# Reshaping a nanobody against a CHAP domain

A proline sits between two isoleucines in a loop of our target, a CHAP domain-containing protein from Pseudomonadota. That nonpolar stretch, together with a neighboring helix and strand, makes up most of the site facing a 114-residue nanobody. Every structure and outcome here is a computer prediction, with no laboratory measurement behind it.

The target sequence: MVNVDEFADELRANAGKISQRQCATYVRKALAAGGANTDAHPAEAKNYGSLLARNGYSIVPIDEPERFIPKKGDIVVFQPAKGGNKAGHIQGYDGKNWVSDFVQTGFWPGPVYRRERPSYVVYRP

The starting nanobody: QVQLQESGGGLVQAGGSLRLSCAASGSISTFLAVGWYRQAPGKQREFVAISIYGEPAYAGSVKGRFTISRDNAKNTVYLQMNSLEPEDTAVYYCNVYSRSRQYWGQGTQVTVSA

Backbone model:
């Protein structure tokens, strides 16, 4: 079982000011800090669903991201946005913010994702 | 509303195989994920297998023995269970996910005798 406090602390402590195109690495390090088994992890963020599932995360269905009230330790995996990084995106909730390799201003990691609204799945430990 | 009905459970000797089916009342091609969970008496429901955007993941206890699949044309999710062990005895539930909803079946009993 993943320790959400240690996950959130590690995630926030490492986050930079802007995207470095390394969201999967940062979230994976936080998952490991929380006690997840990250062996044989996928290369790209968009494929992280399987790693989360085998670490005990459940899918959380949501209607609208703008109305969703996350809990510390929640993770979102995005499929690629048109015009964005082909690896997709992954982010965790630290109790106050969505965080990846940077502290985000909201659910969408940036303008491209906010405009294109690609498919995503929310996971909860 | 989507309704799910599991079938294919039953009594099998250890080492045997079963294939569970989960028939959906609507198209399953629109769901982001399909999965199987199980619950043994006196225990919490536990993850068995899931396919997310077509990528399978398995609980460690069943990896290499169980295979999840789906047939979108038949609106059916499958769990092929090989090399069954008494510890696999449980009620097995199928589950499908959309972004806004999830649906559960009513379950099918699998009993593995020594």
């Amino acid at each position: 079982m993943v320790n959400v406090d240690e996950f959130a602390d590690e995630l926030r402590a490492n986050a930079g000011k802007i995207s470095q195109r390394q969201c999967a690495t940062y979230v994976r390090k936080a998952l490991a800090a929380g006690g997840a088994n990250t062996d044989a992890h996928p290369a790209e963020a968009k494929n992280y669903g399987s790693l989360l599932a085998r670490n005990g995360y459940s899918i959380v269905p949501i209607d609208e991201p703008e109305r969703f009230i996350p809990k510390k330790g929640d993770i979102v995996v995005f499929q690629p946005a048109k015009g964005g990084n082909k690896a997709g995106h992954i982010q965790g909730y630290d109790g106050k913010n969505w965080v990846s390799d940077f502290v985000q201003t909201g659910f969408w990691p940036g303008p491209v994702y906010r405009r294109e609204r690609p498919s995503y799945v929310v996971y909860r430990p | 509303q989507v309704q799910l009905q599991e079938s294919g459970g039953g009594l099998v000797q250890a080492g045997g195989s079963l294939r569970l089916s989960c028939a959906a009342s609507g198209s399953i091609s629109t769901f982001l994920a399909v999965g199987w969970y199980r619950q043994a008496p006196g225990k919490q429901r536990e993850f068995v297998a899931i396919s997310i955007y077509g990528e399978p993941a398995y609980a460690g206890s069943v990896k290499g023995r169980f295979t999840i699949s789906r047939d979108n044309a038949k609106n059916t999710v499958y769990l092929q269970m090989n090399s069954l062990e008494p510890e696999d005895t449980a009620v097995y539930y199928c589950n499908v996910y959309s972004r806004s909803r999830q649906y559960w079946g009513q379950g099918t009993q699998v009993t593995v005798s020594a």

Numbering runs sequentially along each chain, without an antibody scheme. The nanobody's framework F47 and CDR2 residues I52 and A57 rest on the target's helix, while Y53 reaches the strand. CDR3 lies along the target's loop from I59 to D63. Each mutant is built from, and compared with, the template, meaning the best design so far. All replacements are in the nanobody.

1. What does Y53P+Y97M do? It is predicted to diminish binding sharply. In CDR2, proline keeps the tyrosine's packing on target Q79 and V121 but loses its hydrogen bond to S119. In CDR3, methionine keeps target I59 and adds P61. The damage may spread, since nanobody I52 stops packing on target Y123, and nanobody R99 on target Y120.

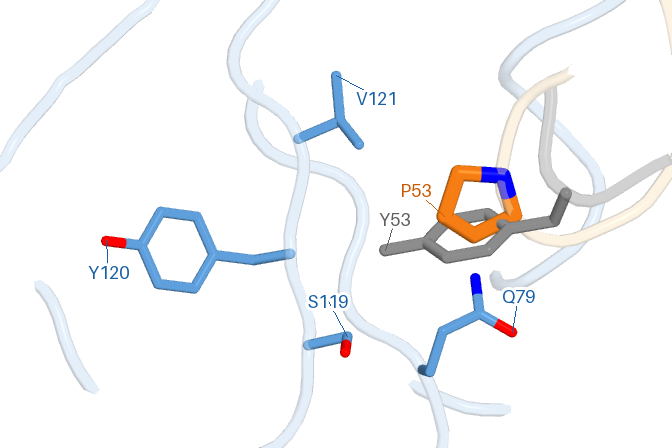
Y53P near Q79, S119, Y120 and V121, with the old side chain gray, the new one orange and target residues blue. Each close-up shows one of several predicted models, with close polar atoms joined by dashes; only those that persist from model to model count as bonds in the text.

2. How does L32A+I50T fare? Predicted affinity is far lower, and no reliable pose emerges. L32 in CDR1 only grazes the target's S119, Y120 and V121, as I50 in CDR2 does A53 and I59. Both replacements remove hydrophobic bulk, which may support the loops even where direct contact is light.

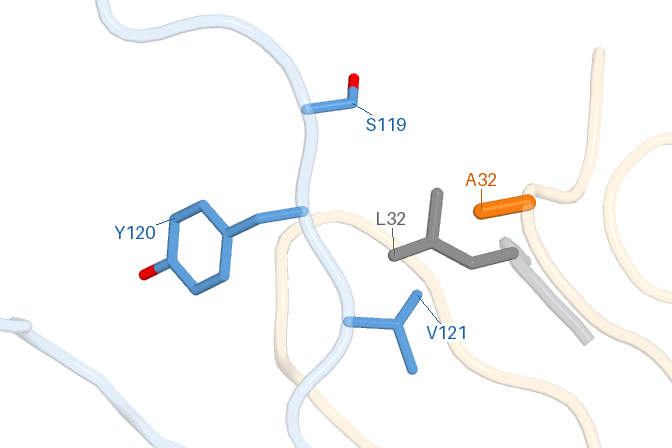
L32A beside target S119, Y120 and V121.

3. What about P56Y+Y97K? This mutant is expected to be a much weaker binder, with no dependable placement. Lysine brings a charge to where Y97 meets the target's nonpolar I59. Losing P56, which brushes target S50, could also loosen CDR2.

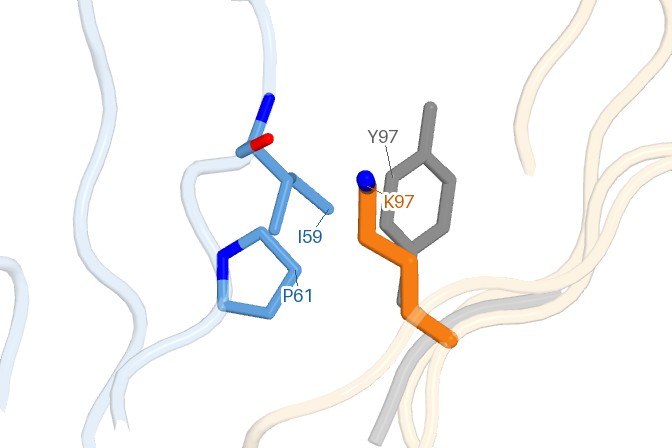
Y97K laid onto the template's pose, near target I59 and P61.

4. What comes of A33S+I52L? Predicted binding is much weaker, and the pose becomes uncertain. I52 fits against target G49 and Y123, and leucine, though equal in size, branches differently. Serine meanwhile adds polarity where A33 in CDR1 skims target I59. Either could spoil the fit.

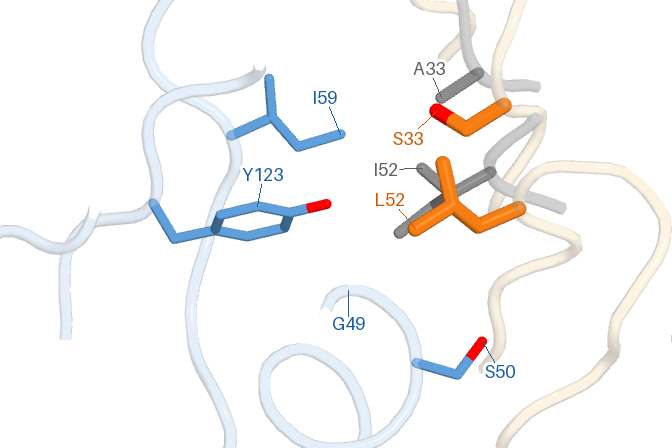
I52L and A33S with target G49, S50, I59 and Y123.

5. And A33L+S100F? The pair is predicted to diminish binding greatly, leaving no convincing complex. Both small residues become bulky and hydrophobic. Leucine may crowd the space near target I59, while phenylalanine seems a poor partner for the acidic target D63, against which S100 rests in CDR3.

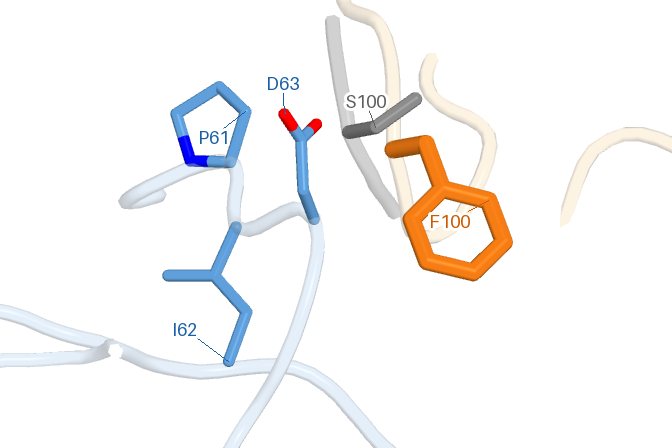
S100F next to target P61, I62 and D63.

6. What happens with Y97F+R101L in CDR3? Predicted affinity is lower. Phenylalanine keeps the packing on target I59 and extends it to V60 and P61, while position 101 just grazes P61 before and after. These contacts do not explain the decline, which might reflect the missing hydroxyl or the missing charge.

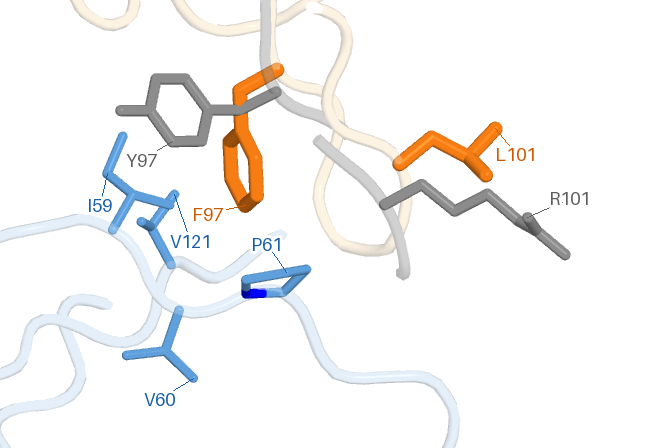
Y97F and R101L with target I59, V60, P61 and V121.

7. How does Y53S+Y97H compare? Expect a far weaker binder, one without a trustworthy pose. Serine retains a hydroxyl but lacks the ring that carries it out to target S119 and covers Q79 and V121. Histidine offers target I59 a smaller, more polar ring.

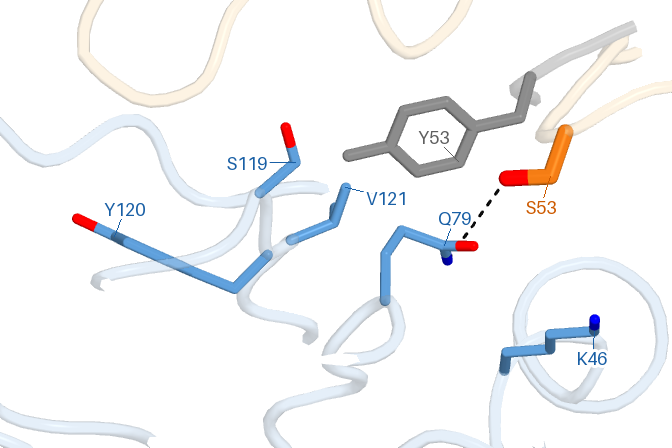
Y53S among target K46, Q79, S119, Y120 and V121.

8. What is the effect of Y53D+R99G? Predicted binding is far weaker, and the nanobody finds no clear position. Aspartate puts a short, charged group where a ring meets target V121. In CDR3, R99 packs on and hydrogen bonds to target Y120, and pairs backbone to backbone with I62. Glycine removes that side chain, so the two possible losses cannot be separated.

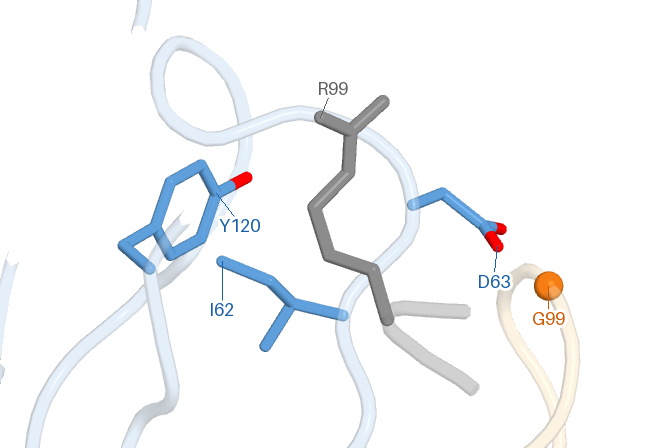
R99G laid onto the template's pose, near target I62, D63 and Y120.

9. Where does L32I+S98T lead? It is predicted to boost binding and becomes the template. I32 lightly touches target S119 and V121, losing leucine's faint contact with Y120, and T98 gives up serine's brush with P61. Neither explains the gain directly, but both are beta-branched and may reshape their loops. In this template, Y97 packs on target P61 and V121 as well as I59, while R99 only grazes the target.

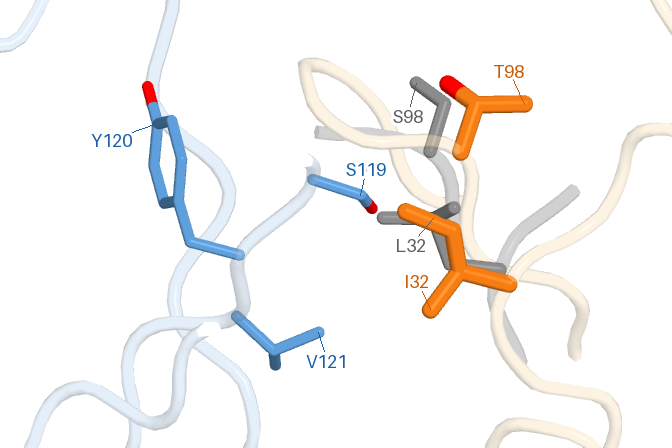
L32I and S98T with target S119, Y120 and V121.

10. What does I50V+Y97N bring? Predicted affinity is lower. Asparagine still meets target I59 but no longer packs on P61 or V121, and valine keeps only a light touch on A53, losing I59. Less coverage of this nonpolar patch is a plausible cause.

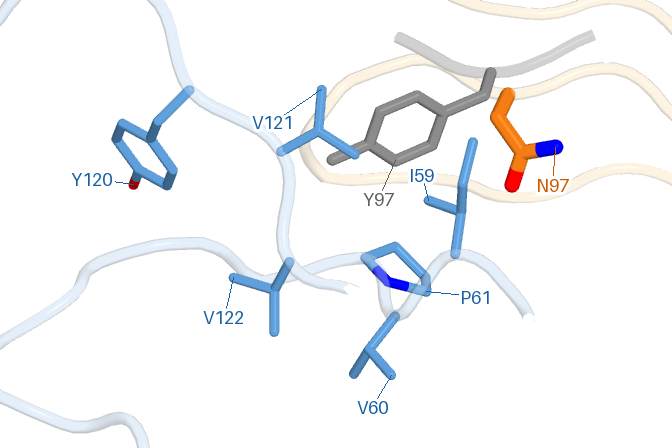
Y97N facing target I59, V60, P61 and V121.

11. How about T30S+R99G? This mutant is expected to be a stronger binder, and both replacements carry forward. Position 30 in CDR1 has no lasting target contact either way. R99 by now only skims target P61, I62 and Y120, and glycine makes no consistent contact. Added CDR3 flexibility might help, though the contacts offer no explanation. The result also casts suspicion on Y53D in mutant 8, although that template differed.

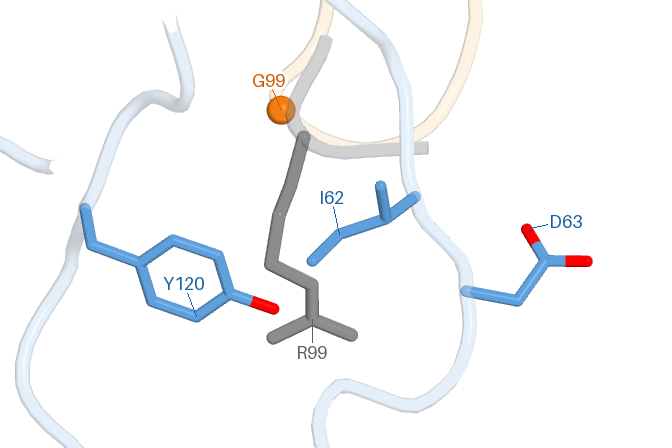
R99G beside target I62, D63 and Y120.

12. What follows from I52V+A57V? Predicted binding is much weaker, with no credible pose. Valine shortens the side chain lying on target G49 and Y123, yet enlarges the one against S50. A gap at one spot or crowding at the other could unseat CDR2 from the helix.

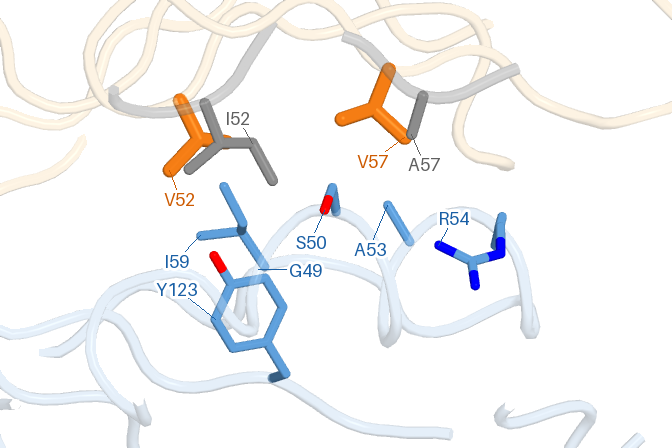
A57V and I52V with target G49, S50, A53 and Y123.

13. What does E55I+S100K change? Predicted affinity is higher, making this the new template. In CDR2, glutamate hardly reaches target S50, whereas isoleucine packs on N47 and S50 and forms a backbone hydrogen bond to S50. Position 100 stays in light contact with target P61, I62 and D63. The new contacts point toward I55, though lysine's positive charge near D63 may contribute.

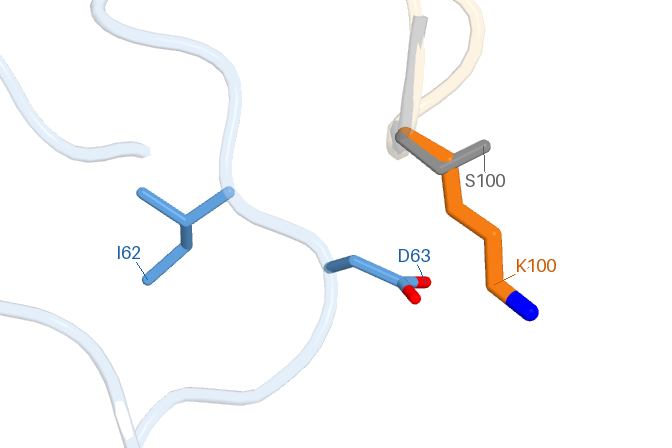
S100K near target I62 and D63.

14. How does Y58R+Y97N turn out? It is predicted to diminish binding. Position 58 in CDR2 grazes target R54 before and after, now bringing like charges near each other. Asparagine merely brushes target I59 and P61 and loses V121, echoing mutant 10. A new backbone hydrogen bond between nanobody G99 and target I62 apparently cannot compensate.

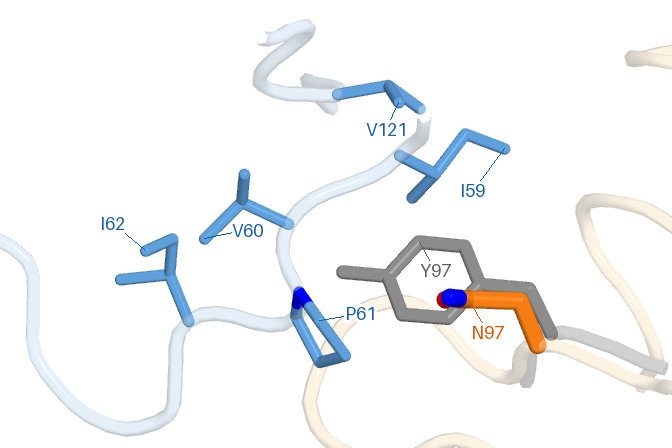
Y97N with target I59, V60, P61, I62 and V121.

15. What about I32V+K100R? Predicted binding is about the same, so the template stays. I32 packs on target V121 in this template, while the shorter valine only skims it and S119. Arginine keeps lysine's charge and its light contacts with target P61, I62 and D63. Both positions seem to accept a close relative, unless the effects cancel.

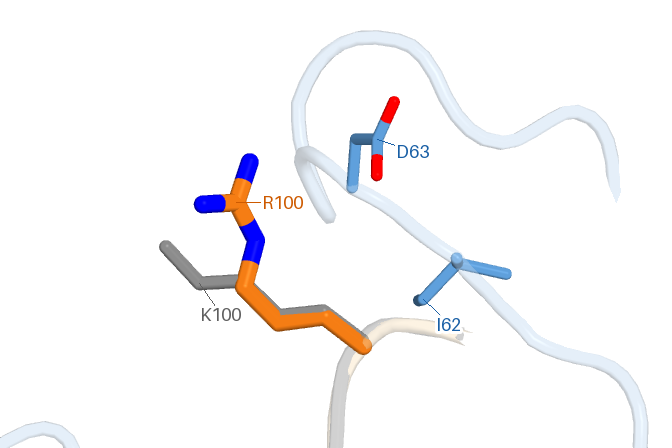
K100R alongside target I62 and D63.

16. What happens with Y97R+K100R? Predicted affinity is far lower, and no reliable pose remains. Since K100R is tolerated in the previous mutant, Y97R is the likelier cause. It puts a charged group where a ring covers the target's nonpolar I59, P61 and V121.

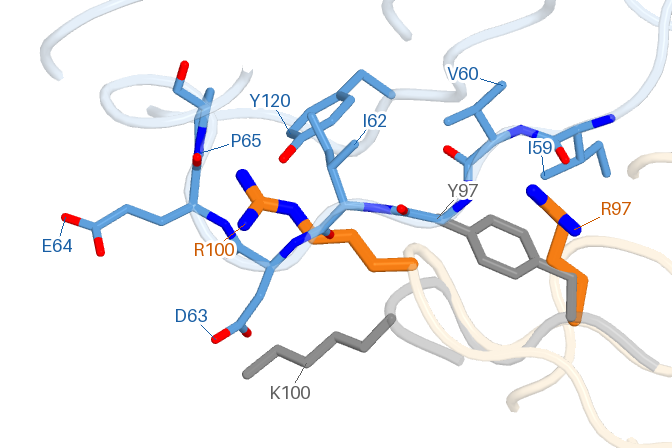
Y97R and K100R laid onto the template's pose, along target I59 to P65 and Y120.

17. How does I52T+Y53K perform? It is expected to be a much weaker binder, with its placement unresolved. Threonine brings polarity to the snug contact with target G49 and Y123. Lysine can donate hydrogen bonds, but it lacks the flat face that Y53 presents to target Q79 and V121.

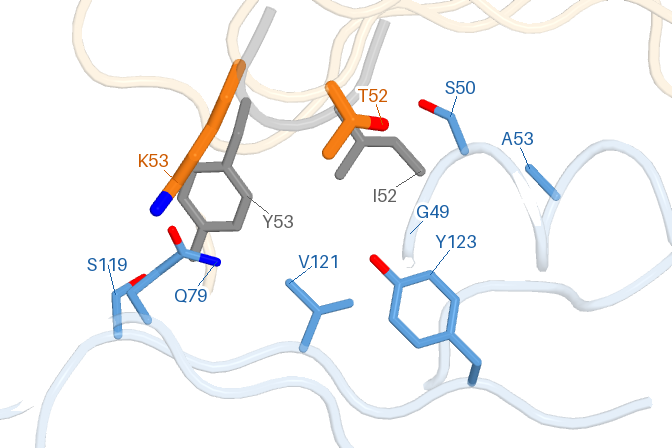
Y53K and I52T laid onto the template's pose, near target G49, Q79, S119, V121 and Y123.

18. What results from I52V+Y97R? The combination is predicted to diminish binding severely, again without a dependable pose. It trims the side chain on target G49 and Y123 and places a charge at I59, P61 and V121. Each replacement appears in an earlier weakened mutant, but neither is tested alone.

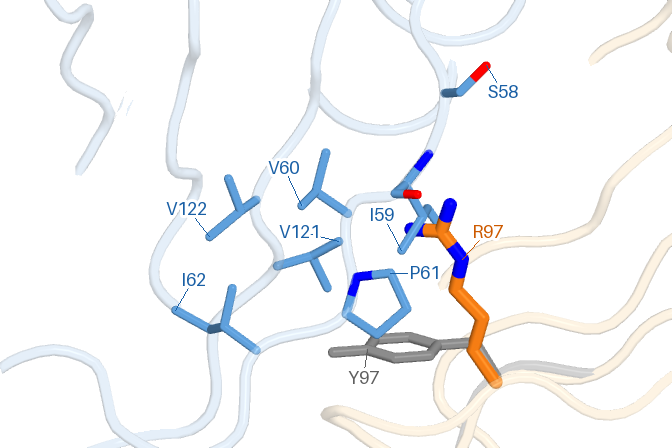
Y97R laid onto the template's pose, near target I59, P61 and V121.

19. What does Y53T+P56L do? Predicted binding is far weaker. Threonine makes no sustained target contact, forfeiting the packing on Q79 and V121 and the hydrogen bond to S119. Leucine grazes target S50 just as proline does. The lost tyrosine contacts look like the main cause, though a looser CDR2 could add to it.

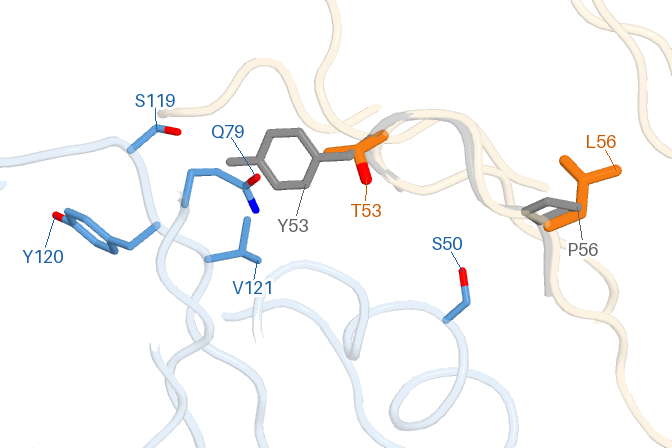
Y53T and P56L with target S50, Q79, S119, Y120 and V121.

The best design is mutant 13, carrying T30S+L32I+E55I+S98T+R99G+S100K. Its predicted affinity is far higher than that of the starting nanobody, and its interface is modelled with confidence.

The final sequence: QVQLQESGGGLVQAGGSLRLSCAASGSISSFIAVGWYRQAPGKQREFVAISIYGIPAYAGSVKGRFTISRDNAKNTVYLQMNSLEPEDTAVYYCNVYTGKRQYWGQGTQVTVSA

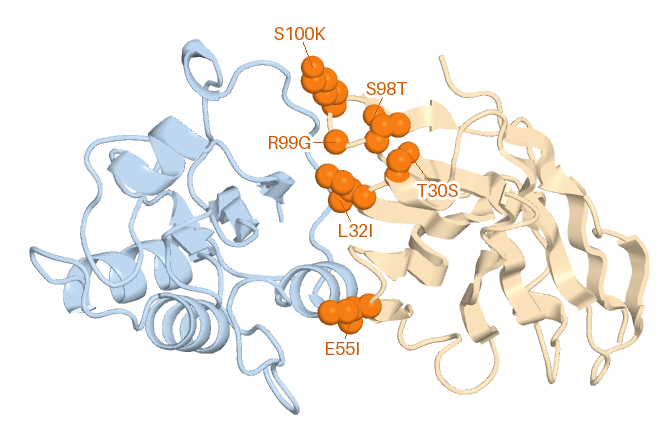
The final complex, with the target pale blue, the nanobody pale orange and side chains that differ from the start as orange spheres.

So what does this target want? Replacements come in pairs, so single-position lessons are inferences, but the predictions favor keeping two nanobody tyrosines. Y53 covers target Q79 and V121 and hydrogen bonds to S119, while Y97 spans target I59, P61 and V121. Every mutant that changes either is predicted to bind more weakly, even the one with phenylalanine at 97.

Around the target's helix, the predictions favor closely fitted nonpolar side chains on the nanobody: I52 on target G49 and Y123, I55 on N47 and S50, a small A57 on S50, and F47 on A53. Nanobody I32 and Q102 complete the interface on target V121 and P61. There appears to be more freedom at the edge of CDR3, where glycine suits position 99 and lysine or arginine suits 100.

The predictions argue against charged or small polar residues in place of either tyrosine, and against reshaping I52, even to leucine or valine. Changes to nanobody A33, I50 and P56 also appear only in mutants with weaker predicted binding, so a light contact is no guarantee that a position is free to change.